User: What chemical problem does this site pose? The target is a DUF7716 domain-containing protein from Burkholderiales, possibly just one domain of it, and the binder is a nanobody.
Target: MKTYRSVQDLLDELDSLDWDSALFVDHRAWMADPWHAEILLLEGDDELEDVAPGTHLPKIAKSRNMRQLFDMQTFRGIVEFERRRNSTASLADIVFAVNYYREMDDFYDPQD
Starting nanobody: EVQLVESGGGLVQAGGSLRLSCVASGIIDGLLYAAWYRQPPGNERDWVATIFLSSTVYADSVKGRFTVSRDNAKNTLYLQMNSLEPEDTATYYCWDRRNEIWGQGTLVTVSS

Predicted structure:
């Protein structure tokens, strides 16, 4: 289990993170200010499958009022797609792409 | 040149309404991911509301009284402020989160 204080801190470690992990946030805090929203990383079956009864939500995420933002494979895919599309993508560009995928269930591509 | 220009501030009695505007110029697809902040006299800048595409989220202090909207054709973000209270007195700023640009601010004064 890891906790990040910002999306920048998460992105700084992104390439070293386990593909079998998932990211959790308080969705209201994330929408209000993703630059400073706490991000919970849960890794492996032991953490991800310790769920609240009748749900797929890990108990530790529920206790923090958090919901899944993305699994790691999807999150890395969003970041990689944006960086390929825009080689000088800023943190703000990455956050936009992440939120776009969350809202639209598709990668951000302004050429569409 | 990229600019955000707020307007619509002024003096209003408690219980009254104002509509603020924020016009983005020199940007294609500006204000798709934007926020309103306010700075009360002698205090720090406080978050008011965020808009991302069609999704909105509000600070608890303004929820139900303020509404954010956007006119894409005019590249303009709006803040409709109803049931104004003296505590709403502040300079209001728009923030384009994706492009990381602040407006100059517009002063709202709510009198008793």
């Amino acid at each position: 289990m890891k906790t990040y204080r910002s999306v920048q801190d998460l992105l700084d470690e992104l390439d070293s993170l386990d593909w079998d992990s998932a990211l959790f946030v308080d969705h209201r805090a994330w929408m209000a200010d993703p630059w400073h929203a706490e991000i919970l990383l849960l890794e492996g079956d032991d953490e991800l499958e310790d769920v609240a009864p009748g749900t797929h939500l890990p108990k530790i995420a529920k206790s923090r009022n958090m919901r899944q933002l993305f699994d790691m494979q999807t999150f890395r895919g969003i970041v990689e797609f944006e960086r390929r599309r825009n080689s000088t993508a800023s943190l703000a560009d990455i956050v936009f792409a992440v939120n776009y995928y969350r809202e639209m269930d598709d990668f951000y591509d302004p050429q569409d | 040149e990229v600019q955000l220009v707020e307007s619509g501030g002024g003096l209003v009695q408690a219980g009254g309404s104002l509509r603020l505007s924020c016009v983005a110029s020199g940007i294609i697809d500006g204000l798709l991911y934007a926020a309103w902040y306010r700075q009360p006299p002698g205090n720090e800048r406080d978050w008011v509301a965020t808009i991302f595409l069609s999704s909105t989220v509000y600070a608890d202090s303004v929820k139900g009284r303020f509404t954010v909207s956007r006119d894409n054709a005019k590249n303009t973000l709006y803040l409709q402020m109803n049931s104004l209270e003296p505590e709403d007195t502040a300079t209001y700023y728009c923030w384009d989160r994706r492009n990381e640009i602040w407006g100059q601010g517009t002063l709202v004064t709510v009198s008793s």

Expert: The site is mostly helical and mixes aromatic and aliphatic side chains with charged ones, so a binder must cover greasy surface without stranding a charge. Structures and binding effects here all come from a model, with nothing measured. Numbering is sequential along each chain, not by an antibody scheme. Each step modifies the template, meaning the best design so far.

User: The binder's Phe52, in CDR2, rests against target Phe96, Asn99, Tyr100 and Glu103. What does Phe52Ile do?

Expert: It is predicted to diminish binding. Isoleucine reaches only target Met31 and Asn99, probably lacking the breadth of the ring.

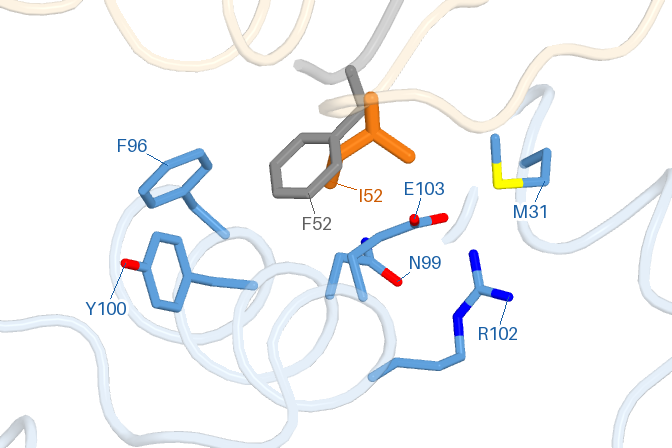
Phe52Ile near target Met31, Phe96 and Tyr100, with the old side chain gray, the new one orange and target residues blue. Dashes in these pictures mark polar contacts in a single prediction; some don't hold up in repeat predictions, and the text doesn't count them.

User: In CDR1, Tyr33 touches target Trp35 and Phe96 and hydrogen-bonds to Asn99. How about Tyr33Trp?

Expert: The modelled interface improves, and this becomes the template. Tryptophan gives up the hydrogen bond but adds target Pro34, Ala92 and Val95, suggesting that nonpolar coverage is worth more here.

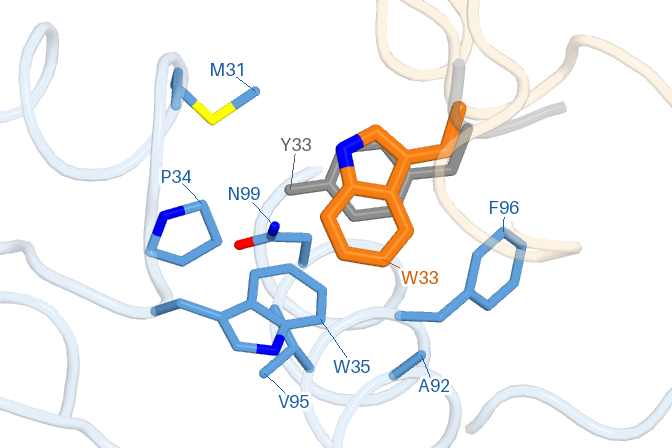
Tyr33Trp among target Pro34, Trp35, Val95 and Phe96.

User: Glu100 in CDR3 now has no steady contact. And Glu100Val?

Expert: That is computed to be unfavorable. Valine only grazes target Ala92, while binder Val57 gains target Arg28; neither explains the decline.

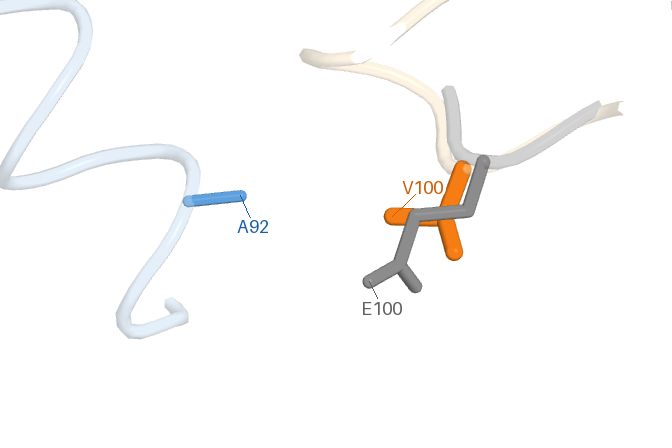
Glu100Val beside target Ala92.

User: Val57 in CDR2 lies against target Met31. What follows from Val57Thr?

Expert: The modelled interaction gets much weaker. Threonine holds no steady contact, and binder Trp47, Ser54 and Tyr58 lose contacts too. Despite the similar shape, a hydroxyl probably suits methionine less than a methyl does.

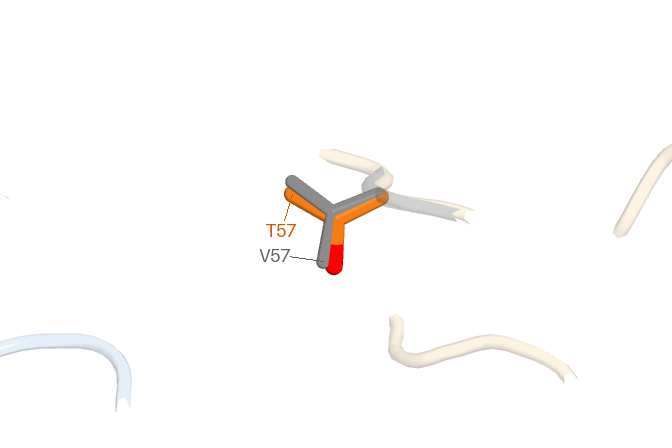
Val57Thr, with the old binder laid onto the new pose and no target residue near enough to draw.

User: Arg97 in CDR3 hydrogen-bonds to the backbone of target Ala32. What about Arg97Gln?

Expert: This is predicted to boost binding and is carried forward. Glutamine just brushes target Ala32 and Trp35, while binder Trp47 and Val57 gain target Arg28. Removing a long, charged side chain may let the surfaces settle together.

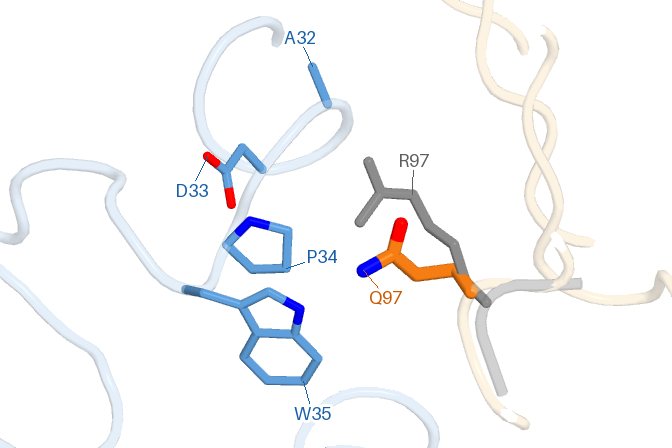
Arg97Gln near target Ala32 and Trp35.

User: Val57 now touches both Arg28 and Met31 of the target. How does Val57Thr fare on this template?

Expert: The design is far less likely to bind, by the model. Threonine keeps neither contact, and binder Trp47 and Tyr58 lose target Arg28, again pointing to a need for nonpolar packing.

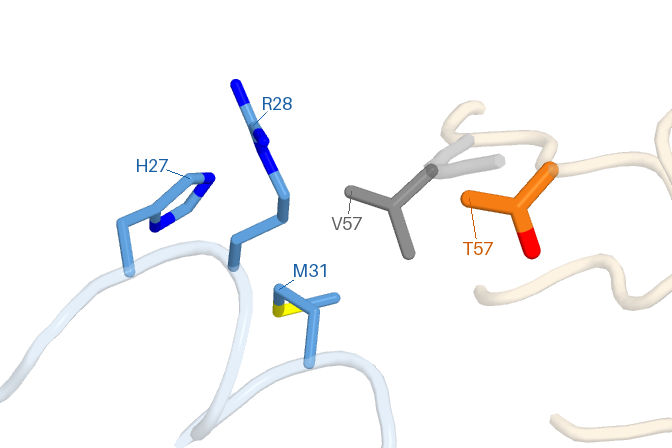
Val57Thr near target Arg28 and Met31.

User: Arg98 in CDR3 forms a salt bridge with target Asp93, packs against Phe96 and Tyr108, hydrogen-bonds to the latter, and sits near Arg85. What does Arg98Trp do?

Expert: The modelled interaction gets stronger, giving a new template. Tryptophan covers target Ala92, Phe96 and Tyr108 and hydrogen-bonds to Asp93. It plausibly retains a polar link while removing repulsion from Arg85.

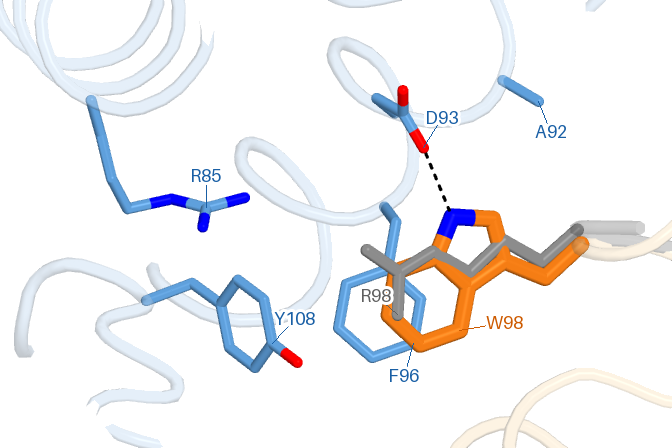
Arg98Trp with target Arg85, Asp93, Phe96 and Tyr108.

User: Binder Glu100 still lacks a steady partner. What does Glu100Val do here?

Expert: The modelled interface is essentially unchanged, so glutamate stays. Valine finds no lasting contact either.

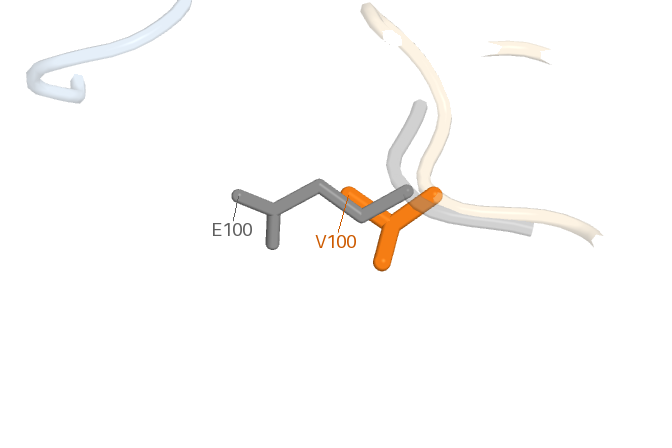
Glu100Val, with no target residue near enough to draw.

User: Take Asp29Asn, Ser55Asp, Gln97Val and Trp98Leu together. Asp29 in CDR1 has no steady contact, Ser55 in CDR2 hydrogen-bonds to target Glu103, Gln97 grazes target Trp35, and Trp98 sits as just described.

Expert: The set is computed to be favorable and enters the template. Asn29 remains without a partner. Asp55 forms a salt bridge with target Arg102 and touches Met31 and Glu103, though the latter shares its charge. Val97 meets target Pro34 and makes a backbone hydrogen bond to Trp35, while Leu98 keeps only Phe96.

Binder Trp33 also shifts from target Trp35, Ala92 and Phe96 toward Trp30 and Met31. The new salt bridge and packing may both help, but no single substitution can be credited.

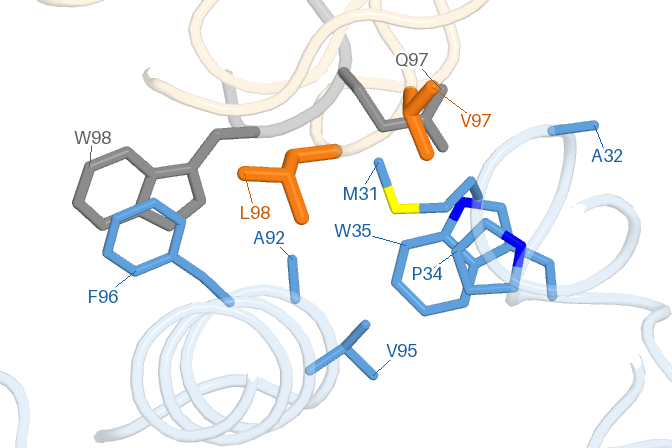
Trp98Leu and Gln97Val near target Pro34, Trp35 and Phe96.

User: What about Leu32Phe, Trp33Thr and Ala35Ile in CDR1, with Thr50Met in CDR2? Leu32 touches target Phe96, Trp33 spans target Trp30, Met31, Pro34, Val95 and Asn99, and Ala35 skims target Ala32. Trp33 and Thr50 both hydrogen-bond to the backbone of target Met31.

Expert: The modelled interface deteriorates sharply. The nanobody cannot be placed reliably, so its new contacts are unknown. Losing the large ring while enlarging three other side chains could spoil the fit, but their effects cannot be separated.

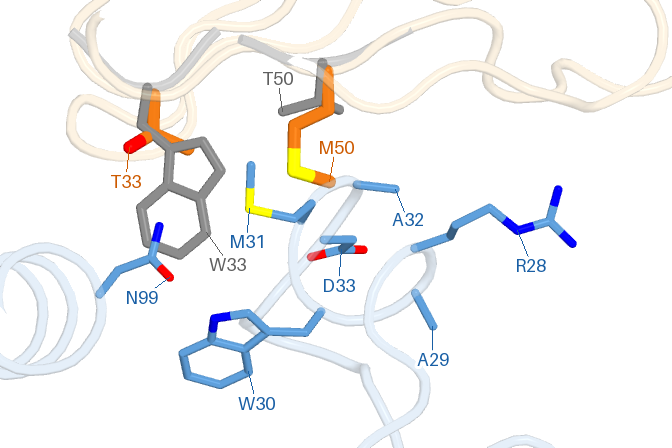
Trp33Thr and Thr50Met laid onto the earlier design's pose, near target Trp30, Met31 and Ala32.

User: Ser54 in CDR2 hydrogen-bonds to target Glu103. And Ser54Ala?

Expert: Predicted binding hardly moves, and serine stays. Alanine only brushes Glu103, and binder Leu32 loses target Phe96. The hydrogen bond seems dispensable.

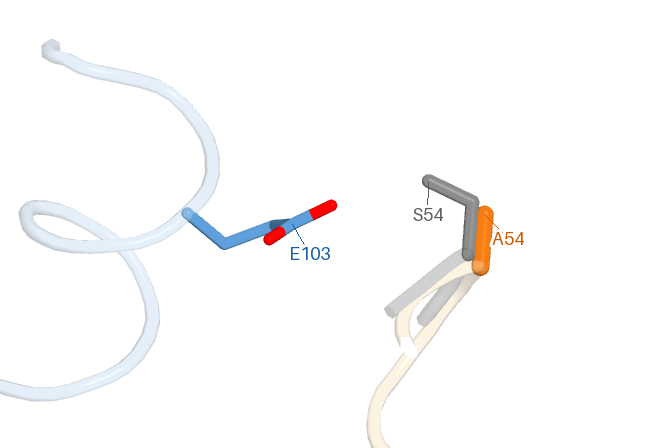
Ser54Ala beside target Glu103.

User: Ala59 in CDR2 makes glancing contact with target Arg28. What does Ala59Ile do?

Expert: It is computed to be neutral and is not kept. Isoleucine touches Arg28 just as lightly, so the extra bulk apparently goes unused.

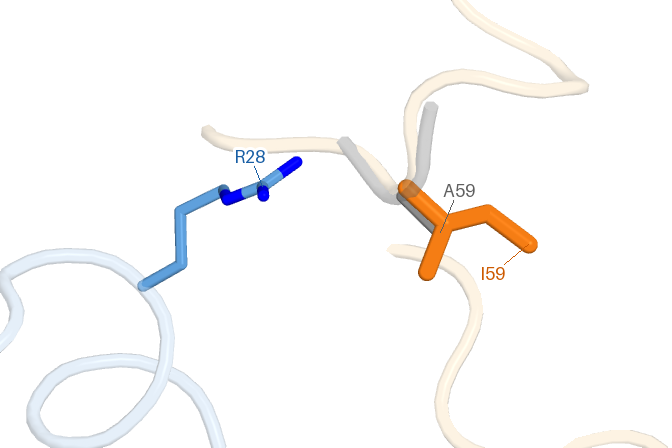
Ala59Ile beside target Arg28.

User: Its neighbor Tyr58 also grazes target Arg28. How about Tyr58Phe?

Expert: The design is about as likely to bind, by the model, and tyrosine stays. Phe58 makes a backbone hydrogen bond to Arg28, which needs no side-chain hydroxyl.

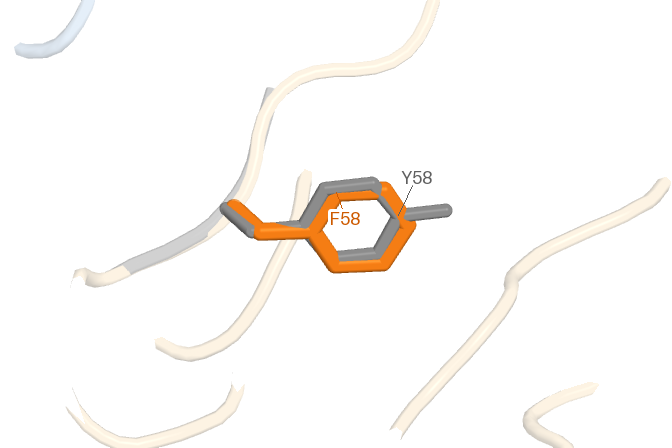
Tyr58Phe, with no target residue near enough to draw.

User: Binder Phe52 now contacts target Met31, Phe96, Asn99, Tyr100 and Glu103. What happens with Phe52Asn?

Expert: It is predicted to diminish binding greatly. Asparagine retains only Met31, and binder Asp55 loses its salt bridge to target Arg102. A small amide probably leaves the aromatic patch uncovered.

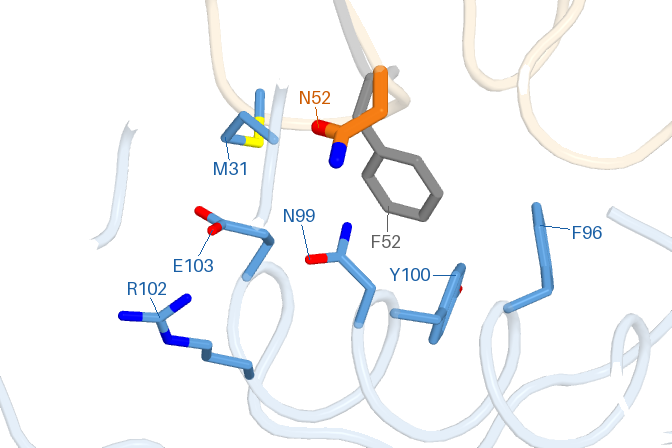
Phe52Asn near target Met31, Phe96 and Tyr100.

User: And Phe52Ile, starting from those same contacts?

Expert: The modelled interaction gets weaker. Isoleucine keeps target Met31, Phe96 and Asn99 but misses Tyr100 and Glu103, and binder Trp33 slides back toward target Trp35. Being nonpolar appears insufficient without the ring's reach.

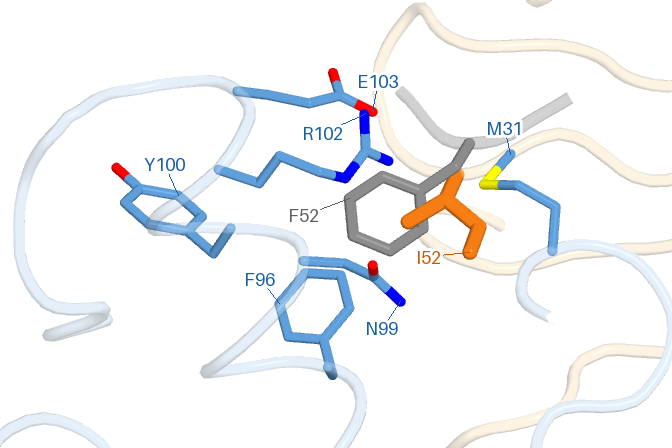
Phe52Ile near target Phe96, Asn99 and Tyr100.

User: What does Ser54Thr do, given the serine's hydrogen bond to target Glu103?

Expert: The modelled interaction holds level, so the template stands. Threonine preserves the bond, and its methyl seems to add nothing.

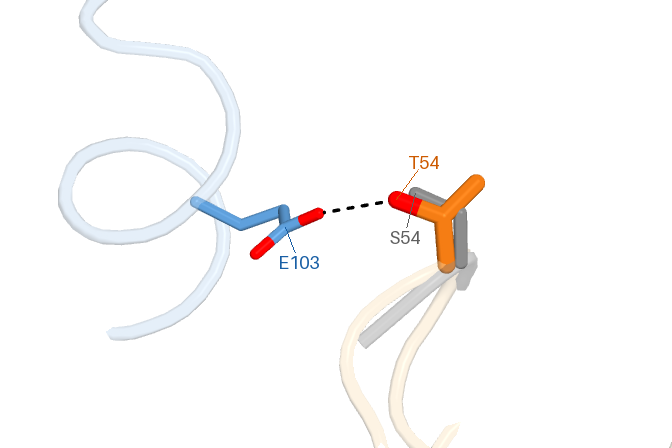
Ser54Thr beside target Glu103.

User: Binder Asp55 pairs with target Arg102 and touches Met31, but lies close to Glu103. What about Asp55Arg?

Expert: The reversal is computed to be unfavorable. Arginine lies along Glu103 and hydrogen-bonds to its backbone, but the Arg102 bridge disappears, as does binder Ser54's hydrogen bond. Pairing with Arg102 may matter more than avoiding Glu103's charge.

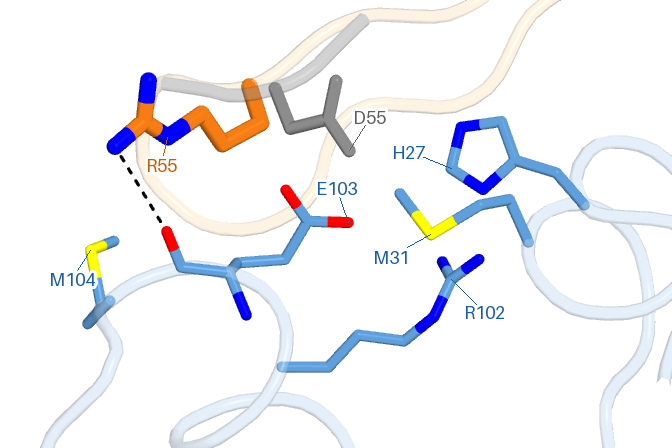
Asp55Arg near target Arg102 and Glu103.

User: What about Phe52Trp, where the phenylalanine stretches from target Met31 across Phe96 to Glu103?

Expert: By the model, the design is less likely to bind. Tryptophan keeps every partner and adds a hydrogen bond to Glu103, but binder Leu32, Ser54 and Asp55 lose contacts. The larger ring may displace its neighbors.

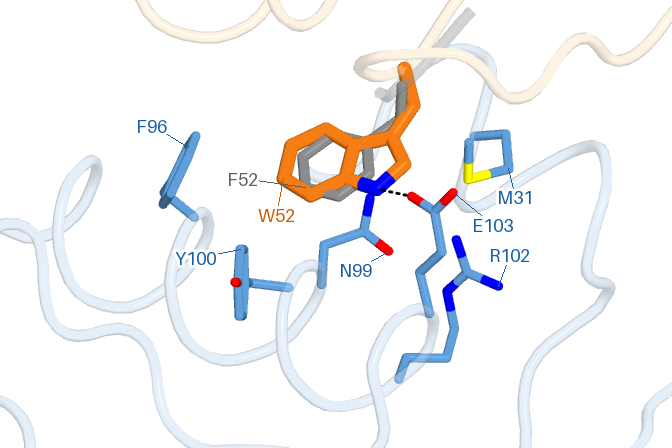
Phe52Trp near target Phe96, Tyr100 and Glu103.

User: Binder Leu98 rests on target Phe96. What does Leu98Glu do?

Expert: The modelled interface deteriorates. Glutamate touches target Ala92 and Phe96 but brings a negative charge near Asp93, a likely source of repulsion.

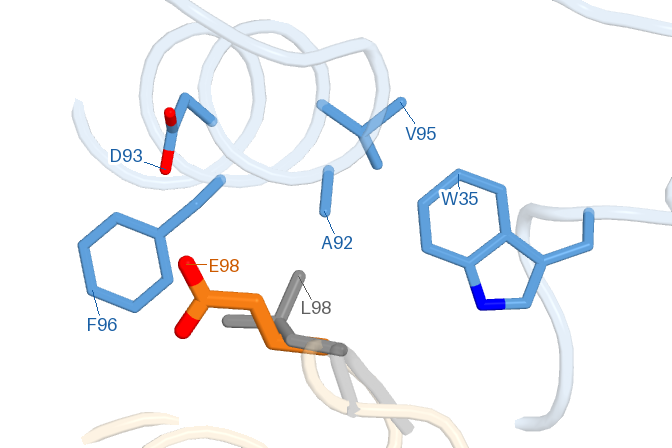
Leu98Glu near target Ala92, Asp93 and Phe96.

User: Which design comes out best?

Expert: The template carrying Asp29Asn, Tyr33Trp, Ser55Asp, Arg97Val and Arg98Leu. It is far more likely to bind than the start, by the model, and its interface is predicted with confidence.
Final nanobody: EVQLVESGGGLVQAGGSLRLSCVASGIINGLLWAAWYRQPPGNERDWVATIFLSDTVYADSVKGRFTVSRDNAKNTLYLQMNSLEPEDTATYYCWDVLNEIWGQGTLVTVSS

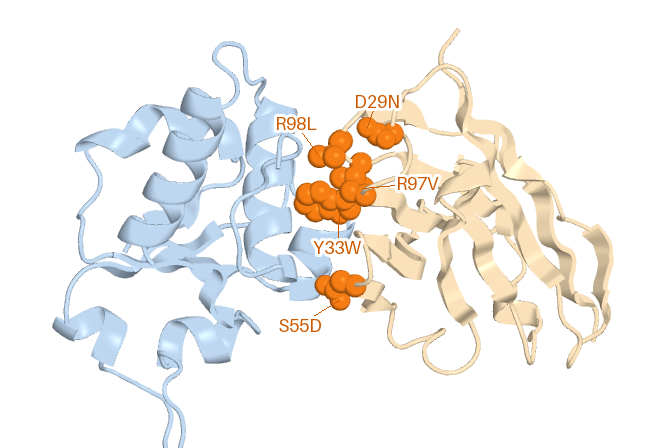
The final complex, with the target pale blue, the binder pale orange and side chains that differ from the start as orange spheres.

User: So what does this target want from a binder?

Expert: The predictions favor well-fitted nonpolar side chains at three main binder positions: tryptophan at 33, near target Met31, Pro34 and Val95; phenylalanine at 52, across target Phe96 and Tyr100; and valine at 57, against target Met31.

They also favor uncharged residues at binder positions 97 and 98, with 98 covering target Phe96. Aspartate at 55 is preferred to arginine, probably because it pairs with target Arg102. Binder positions 54, 58 and 59 tolerate the substitutions tried, while valine at 100 offers no gain.

The predictions argue against threonine at 57, a smaller or larger side chain at 52, and a negative charge at 98 beside target Asp93.